# Reading a nanobody interface on an SCP2 domain

A methionine, flanked by acidic residues and a phenylalanine, sits in a helix of the target, a bacterial SCP2 domain-containing protein. The binder is a nanobody with loops CDR1, CDR2 and CDR3. All structures here are computed, and each change in binding reflects how a model rates the predicted interface, with nothing measured.

Target: MSDLNNDIEEVIKNLKLADRKSLNNIYLQLIDEQNENIFINLDTGESIKELLHNTHSLIIKMSIQTFNELKNNEKHPEDLMFEEKIKISGDLKLLQ

Starting nanobody: QVQLVESGGGLVQPGGSLRLSCAASGFTFSRYWMNWYRQVPGQGLEWVTSISYGGTTFYADSVKGRFTVSRDNPKSTVSLQMNSLKPEDTGVYYCMAFQLFDPPDQHWGQGTQVTVSS

Computed backbone of the complex, before any changes:
């Protein structure tokens, strides 16, 4: 199985986030086939089951299937956004 | 020329309602996520709500159940219905259009004042 940190780095690259100064307060919300949530801090790689949402954070939401398509370059990120397979909520200023 | 123009702000009593509108022009509206932010005195700029290309909505916890965002792609407008207003909702409300790719892009409106006071 791939190293999760390497997978996260590839997804950050494909989302065009790799050249940012900091990914602090930016989280990836992954939803598995049982509709269980995993939140990943994109700055540290730390995962948690629950996130206290606030007005100063950004959440990028996708299924594990979409995560795999993105990390493997199987789909263009723009197409995934138009298909509503990647959803973004919270403080979009964090993306500049 | 990109423009976002907010309207509908004003003075209202606690418990009252307001409907904000944002008219967009100069870009392909249907390709942008639309957002509302507010500048609250003493708190800086905070995210309030977002609506995706297909109409999926997201809300800050402080406004869930009270605020409703909607978009009308043919008219290039986004609206914010604000119910059960509280003094802490006082602020300048900004409409923002966001695109992540090719290139990443944000457009901001001028803001509209909402004042909730007895």
């Amino acid at each position: 199985m791939s190293d999760l940190n390497n997978d996260i780095e590839e997804v950050i690259k494909n989302l065009k986030l790799a050249d940012r100064k900091s990914l602090n307060n930016i989280y990836l919300q992954l939803i598995d086939e049982q509709n269980e949530n995993i939140f990943i801090n994109l700055d540290t790689g730390e995962s948690i089951k629950e996130l206290l949402h606030n007005t100063h954070s950004l959440i990028i939401k996708m299924s594990i299937q979409t995560f795999n398509e993105l990390k493997n370059n199987e789909k263009h990120p723009e197409d995934l956004m138009f298909e509503e397979k990647i959803k973004i909520s919270g403080d979009l200023k964090l993306l500049q | 020329q990109v423009q976002l123009v907010e309207s509908g702000g004003g003075l209202v009593q606690p418990g009252g309602s307001l409907r904000l509108s944002c008219a967009a022009s100069g870009f392909t509206f249907s390709r942008y996520w639309m957002n509302w932010y507010r500048q609250v005195p003493g708190q800086g700029l905070e995210w309030v709500t977002s609506i995706s290309y297909g109409g999926t909505t997201f809300y800050a916890d402080s406004v869930k159940g009270r605020f409703t965002v909607s978009r009308d792609n043919p008219k290039s407008t986004v609206s914010l219905q604000m119910n059960s207003l509280k003094p802490e909702d006082t602020g300048v409300y900004y409409c923002m259009a966001f695109q992540l790719f090719d290139p990443p892009d944000q457009h901001w409106g001028q803001g509209t004042q909402v004042t909730v006071s007895s």

The methionine is the target's Met81. Numbering is sequential along each chain, with no antibody scheme. Every mutation is in the nanobody, and each mutant is compared with the parent sequence, the best so far.

## Near the target's C-terminus

Q: What does N35T do in CDR1, where Asn35 has no known partner because the starting design cannot be placed reliably?

A: The mutant scores above the start and becomes the parent sequence. Thr35 only grazes the target's Leu92, too little to explain the gain.

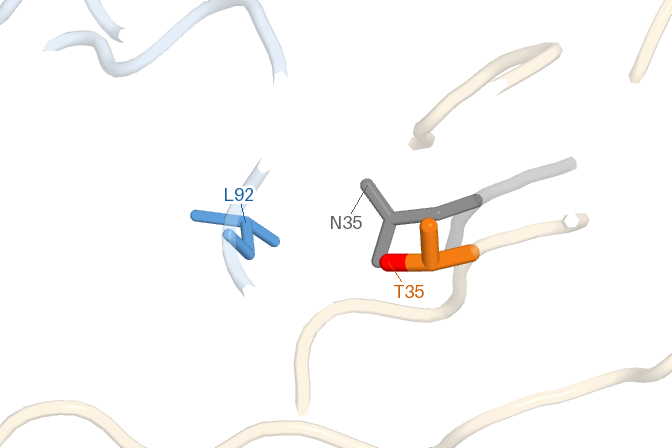
N35T beside Leu92, with the old side chain gray, the new one orange and target residues blue. Dashes in these pictures mark polar contacts in a single prediction; the text counts only contacts that most of the models share.

Q: How do Q99R and Q106Y fare together in CDR3, where Gln99 has no stable partner and Gln106 rests on the target's Gln96?

A: The pair is predicted to be beneficial and is kept. Arg99 also lacks a stable partner, while Tyr106 still lies against Gln96. Neither can be credited alone.

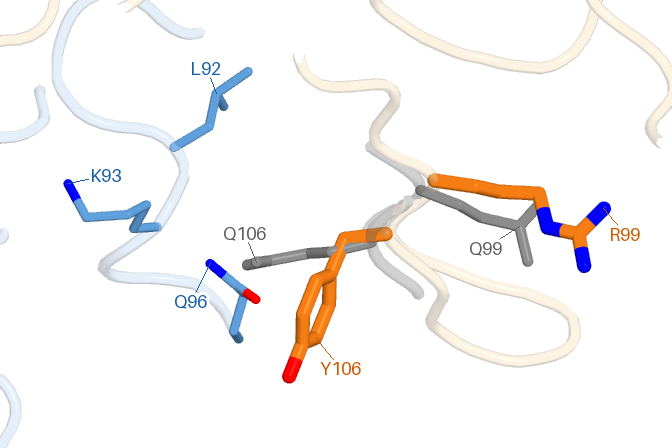
Q106Y and Q99R, with the target's Leu92, Lys93 and Gln96.

Q: What if Y106D replaces that ring on the target's Gln96 with a short acid?

A: It scores below the parent sequence and is dropped. Asp106 makes no lasting contact, probably for lack of reach. The nanobody shifts: its Arg31 trades the target's Glu78 for Asp79, and its Tyr37 leaves Asp91.

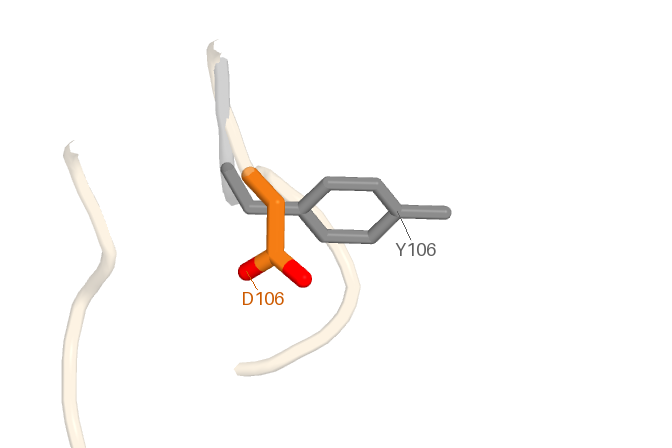
Y106D, with the old binder overlaid on the new pose and no target residue near enough to draw.

## Along CDR3

Q: Leu100 leans on the target's Leu95. How does its isomer do in L100I?

A: The mutation is predicted to be strongly deleterious, leaving no reliable pose. Isoleucine branches closer to the backbone, so shape may matter here as well as hydrophobicity.

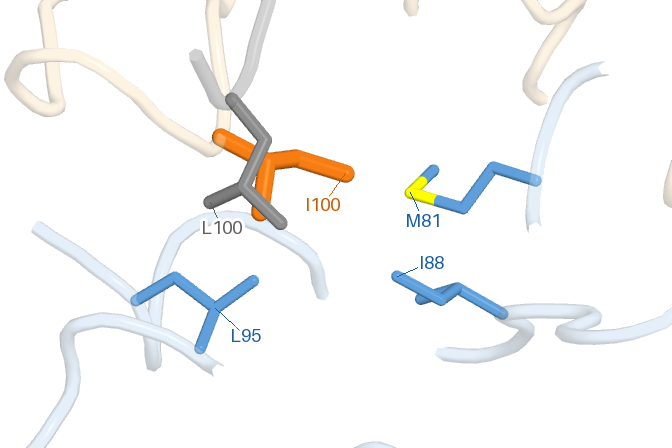
L100I, with the target's Met81, Ile88 and Leu95.

Q: Phe101 touches the target's Leu15, Lys16, Pro77, Glu78 and Met81. What comes of F101L?

A: This mutant scores above the parent sequence and replaces it. Leu101 merely brushes Glu78, and Leu100 leaves Leu95, but the nanobody's Arg31, Met96 and Arg99 gain contact with Phe82, Leu92 and Glu78, respectively. Removing the ring may let its neighbors settle.

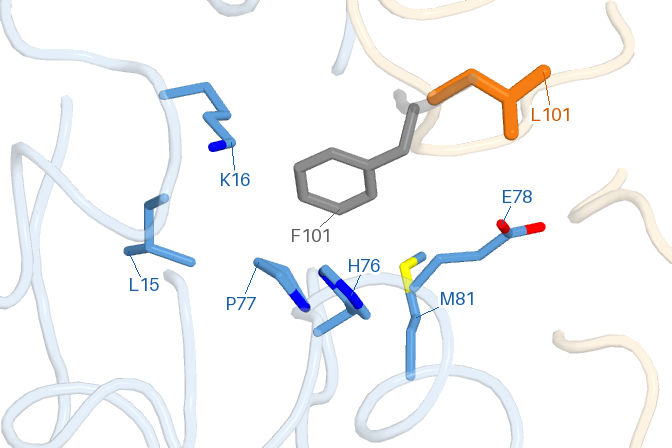
F101L, with the target's Leu15, Lys16, Pro77, Glu78 and Met81.

Q: What happens when P104N changes a proline lying against the target's Leu95?

A: The result is far below the parent sequence, with no dependable pose. Proline probably both stiffens the loop and gives Leu95 a nonpolar partner.

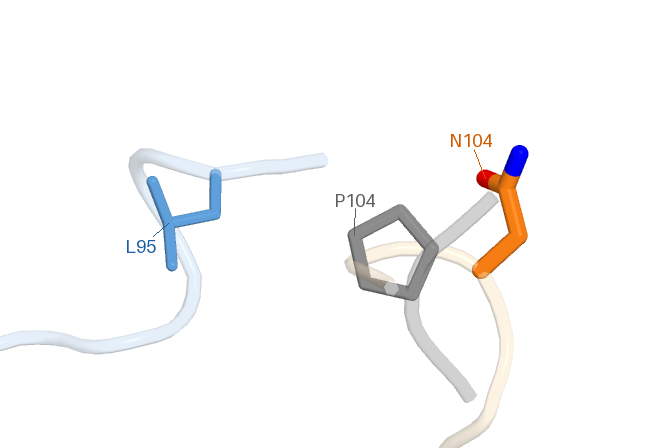
P104N overlaid on the earlier pose, beside the target's Leu95.

Q: Tyr106 now lies against the target's Leu92 and Gln96 and hydrogen-bonds to their backbone. What does Y106E do?

A: It is predicted to be strongly deleterious. Glu106 scarcely reaches Lys93 and Gln96, so a nearby positive charge apparently cannot compensate for the lost ring and bonds.

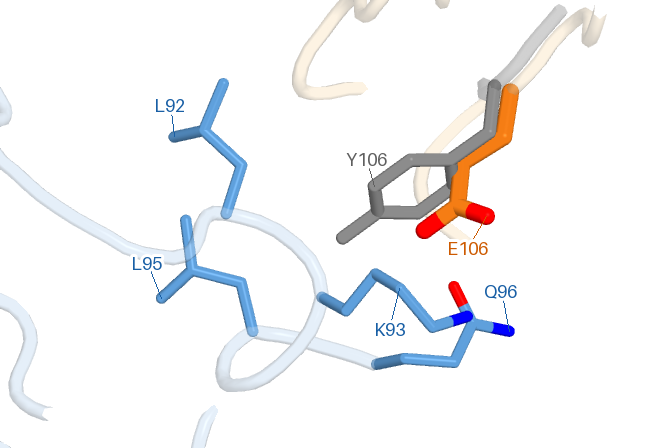
Y106E, with the target's Leu92, Lys93, Leu95 and Gln96.

Q: And Y106Q, which returns the same tyrosine to the original glutamine?

A: The reversal scores below the parent sequence. Gln106 touches and hydrogen-bonds to the target's Gln96, but both it and the nanobody's Met96 lose Leu92. Tyrosine therefore helps in its own right, likely by spanning both target residues, and it stays.

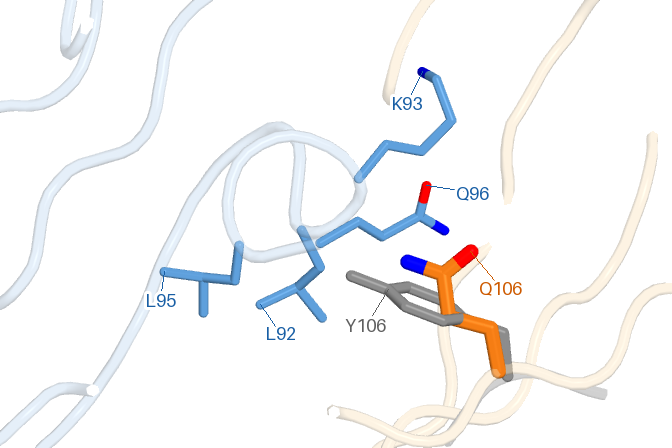
Y106Q, with the target's Leu92, Lys93, Leu95 and Gln96.

## Around the target's Met81

Q: In CDR2, Tyr53 covers the target's Met81 and Phe82. What follows from Y53S?

A: The mutation is predicted to be beneficial and is carried forward. Ser53 retains Phe82. The nanobody's Thr56 gains a hydrogen bond to Glu84, while its Arg31 and Asp102 form salt bridges with Asp79 and Lys16, respectively. A smaller side chain may allow a closer approach.

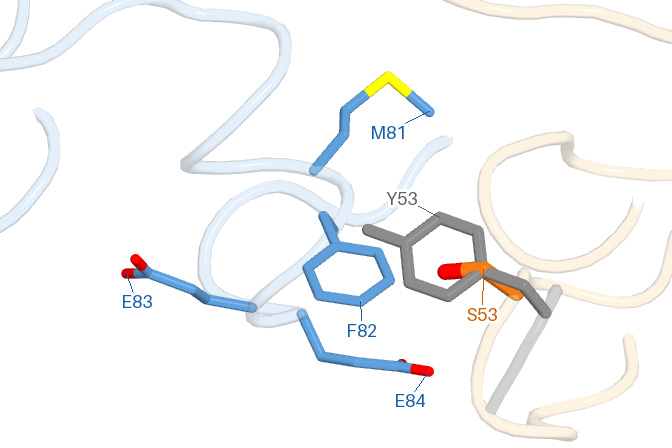
Y53S, with the target's Met81, Phe82, Glu83 and Glu84.

Q: Ser30 skims the target's Phe82, and Leu100 now rests on its Pro77 and Met81. What do S30K and L100Y do together?

A: They score above the parent sequence, and both are kept. Lys30 still only skims Phe82. Tyr100 hydrogen-bonds to the target's Leu15 backbone and nestles among Leu15, Pro77, Glu78, Met81, Ile88 and Leu95. A hydroxyl-tipped ring suits this largely nonpolar hollow, though the pairing leaves its share of the gain uncertain.

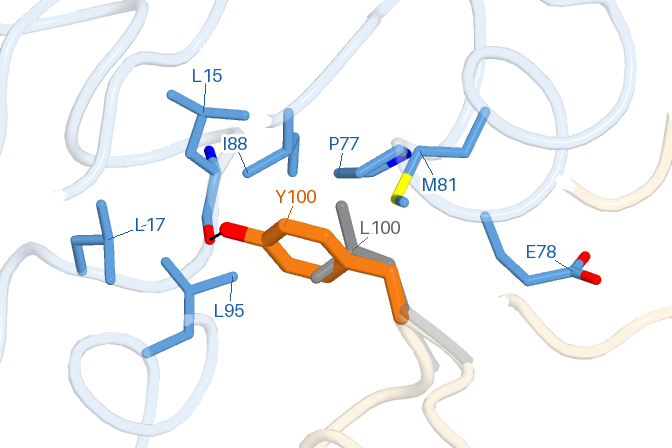
L100Y, with the target's Leu15, Pro77, Glu78, Met81, Ile88 and Leu95.

Q: Leu101 now sits against the target's Glu78. How does L101K, with the opposite charge to that acid, fare?

A: It scores far below the parent sequence. Lys101 hardly meets Glu78 and forms no salt bridge, while the nanobody's Arg31, Ser53 and Tyr100 lose Asp79, Phe82 and Leu15, respectively. A compact nonpolar residue seems to seat the loops better.

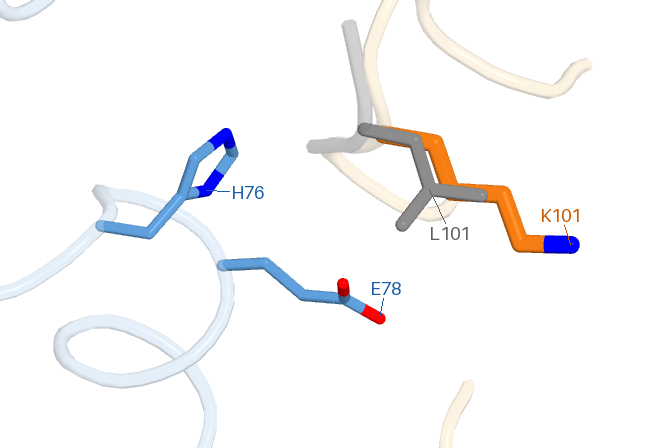
L101K, with the target's His76 and Glu78.

Q: What does Y100E do where Tyr100 fills the hollow and bonds to the target's Leu15?

A: The predicted effect is strongly deleterious, and no reliable pose remains. Burying an acid among nonpolar residues, close to the target's Glu78, is probably costly.

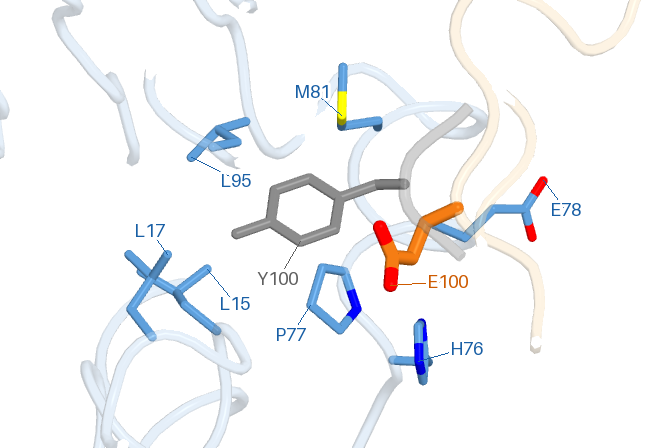
Y100E overlaid on the earlier pose, with the target's Leu15, Pro77, Glu78, Met81 and Leu95.

Q: Ser53 touches the target's Phe82, and Tyr106 its Leu92, Lys93 and Gln96. What about S53Y with Y106R?

A: The mutant falls far below the parent sequence and cannot be placed with confidence. Restored bulk at 53 and a positive charge near the target's Lys93 could each contribute.

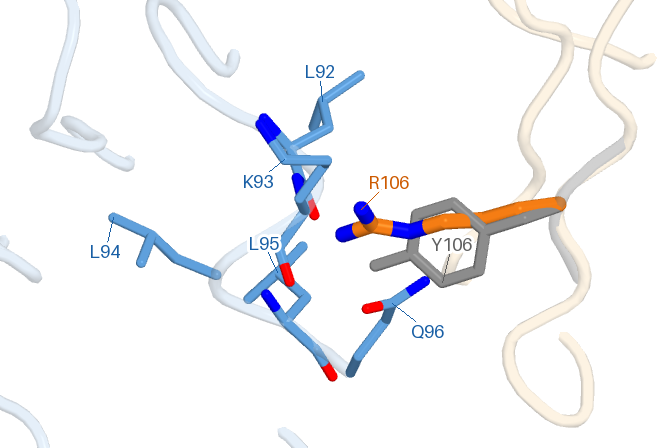
Y106R overlaid on the earlier pose, with the target's Leu92 through Gln96.

## The target's acidic patch

Q: Arg99 lies along the target's Glu78 and forms a salt bridge with it. What does the charge-conserving R99K do?

A: It is predicted to be strongly deleterious. Lys99 keeps both interactions, although the nanobody's Leu101 loses Glu78. Arginine's broad, flat tip may help, but the contacts do not explain so large a drop.

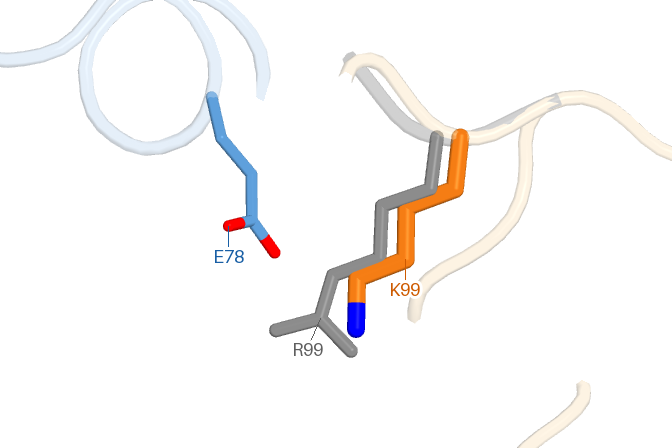
R99K beside the target's Glu78.

Q: Ser52 hydrogen-bonds to the target's Glu84. What results from S52K?

A: This mutant scores far below the parent sequence and has no trustworthy pose. Despite the complementary charge, lysine is probably too long for the space serine occupies.

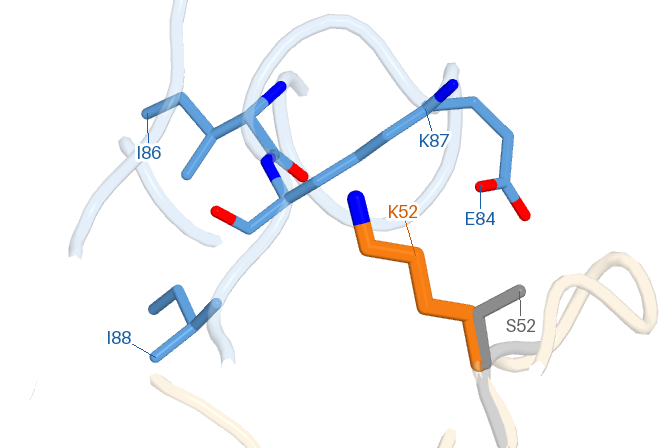
S52K overlaid on the earlier pose, with the target's Glu84, Ile86, Lys87 and Ile88.

Q: Arg31 bridges to the target's Glu78 and Asp79 and rests on its Phe82. How does R31M compare?

A: The prediction is strongly deleterious. Met31 keeps Phe82, but the salt bridges vanish and the nanobody's Leu101 leaves Glu78. The charge appears to be what is missed.

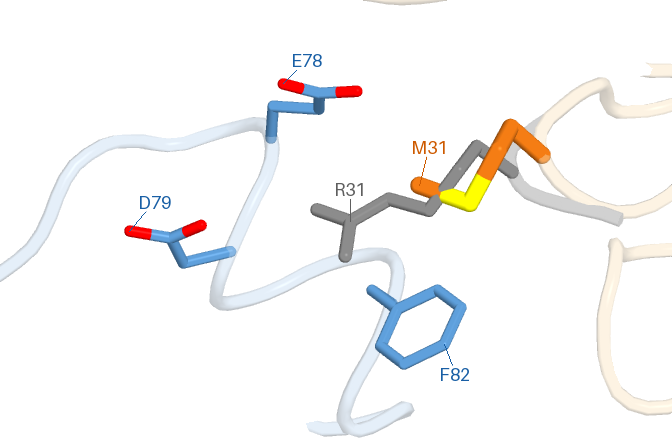
R31M, with the target's Glu78, Asp79 and Phe82.

## The nonpolar center and its edges

Q: With Arg99 paired to the target's Glu78 and Tyr100 in the hollow, what do R99Q and Y100I do?

A: Together they score far below the parent sequence. Gln99 only grazes Glu78, which also loses its bridge to the nanobody's Arg31. Ile100 keeps Pro77, Glu78 and Met81 but misses Leu15, Ile88 and Leu95. Either mutation could be responsible.

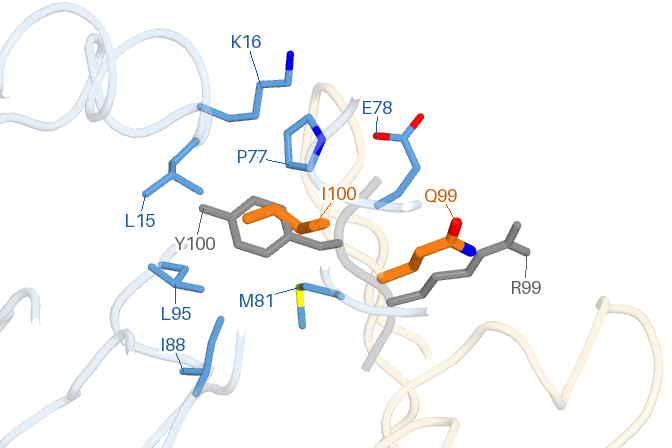
Y100I and R99Q, with the target's Leu15, Pro77, Glu78, Met81, Ile88 and Leu95.

Q: Trp33 spans the target's Met81, Lys87 and Ile88, and Thr56 hydrogen-bonds to its Glu84. How do W33F and T56P fare?

A: The pair is predicted to be deleterious. Phe33 touches Met81 and Leu92 but leaves Lys87 and Ile88, and Pro56 meets Glu84 without a hydrogen bond. The smaller ring, the missing hydroxyl or both may account for it.

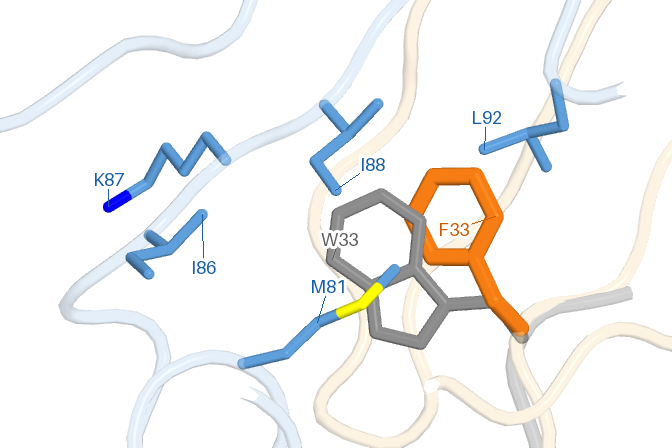
W33F, with the target's Met81, Lys87, Ile88 and Leu92.

Q: Phe98 sits against the target's Met81, Leu92 and Leu95, and Arg99 pairs with its Glu78. What of F98H with R99K?

A: The mutant scores far below the parent sequence, without a reliable pose. Polar histidine may suit this greasy patch poorly, but R99K alone already causes a large drop.

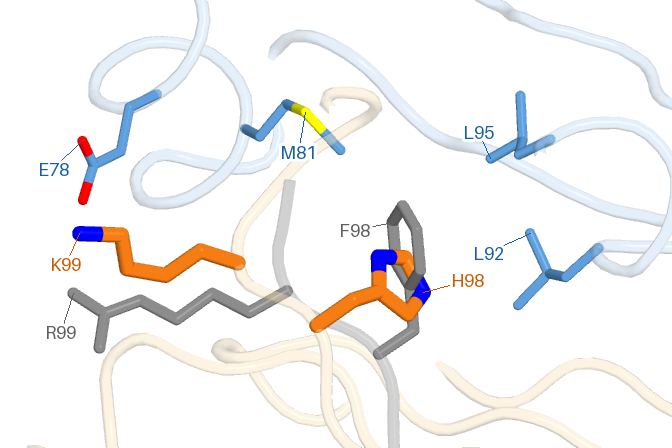
F98H and R99K, with the target's Glu78, Met81, Leu92 and Leu95.

## What the predictions favor

The best design carries S30K, N35T, Y53S, Q99R, L100Y, F101L and Q106Y. It scores far above the start, with a confidently predicted interface.

Final nanobody: QVQLVESGGGLVQPGGSLRLSCAASGFTFKRYWMTWYRQVPGQGLEWVTSISSGGTTFYADSVKGRFTVSRDNPKSTVSLQMNSLKPEDTGVYYCMAFRYLDPPDYHWGQGTQVTVSS

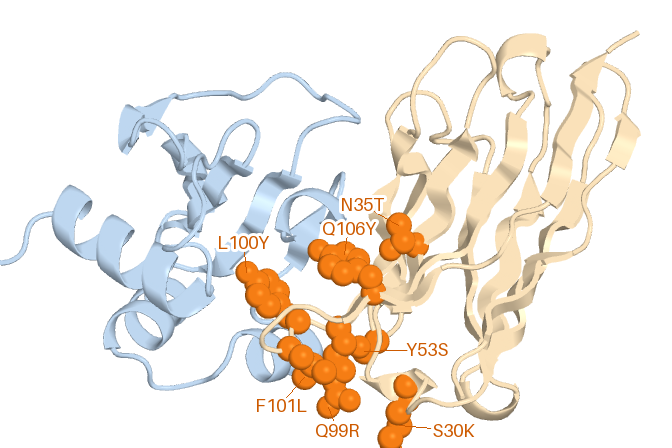
The final complex, target pale blue and nanobody pale orange, with side chains that differ from the start as orange spheres.

The predictions favor aromatic side chains around the target's Met81: the nanobody's Trp33, Phe98 and Tyr100, the last reaching Leu15's backbone. Tyr106 holds the target's Leu92 and Gln96, with framework Tyr37 and Trp47 along the neighboring stretch from Ser89 to Lys93.

The target's Glu78 and Asp79 call for arginine, at binder positions 31 and 99, while its Glu84 takes small hydroxyl side chains at 52 and 56. Serine at 53, leucine at 101 and proline at 104 are also preferred.

The modelled interface argues against bulk at 52 or 53, isoleucine or glutamate at 100, acids at 106, and lysine at 52, 99 or 101, even with a target acid close by.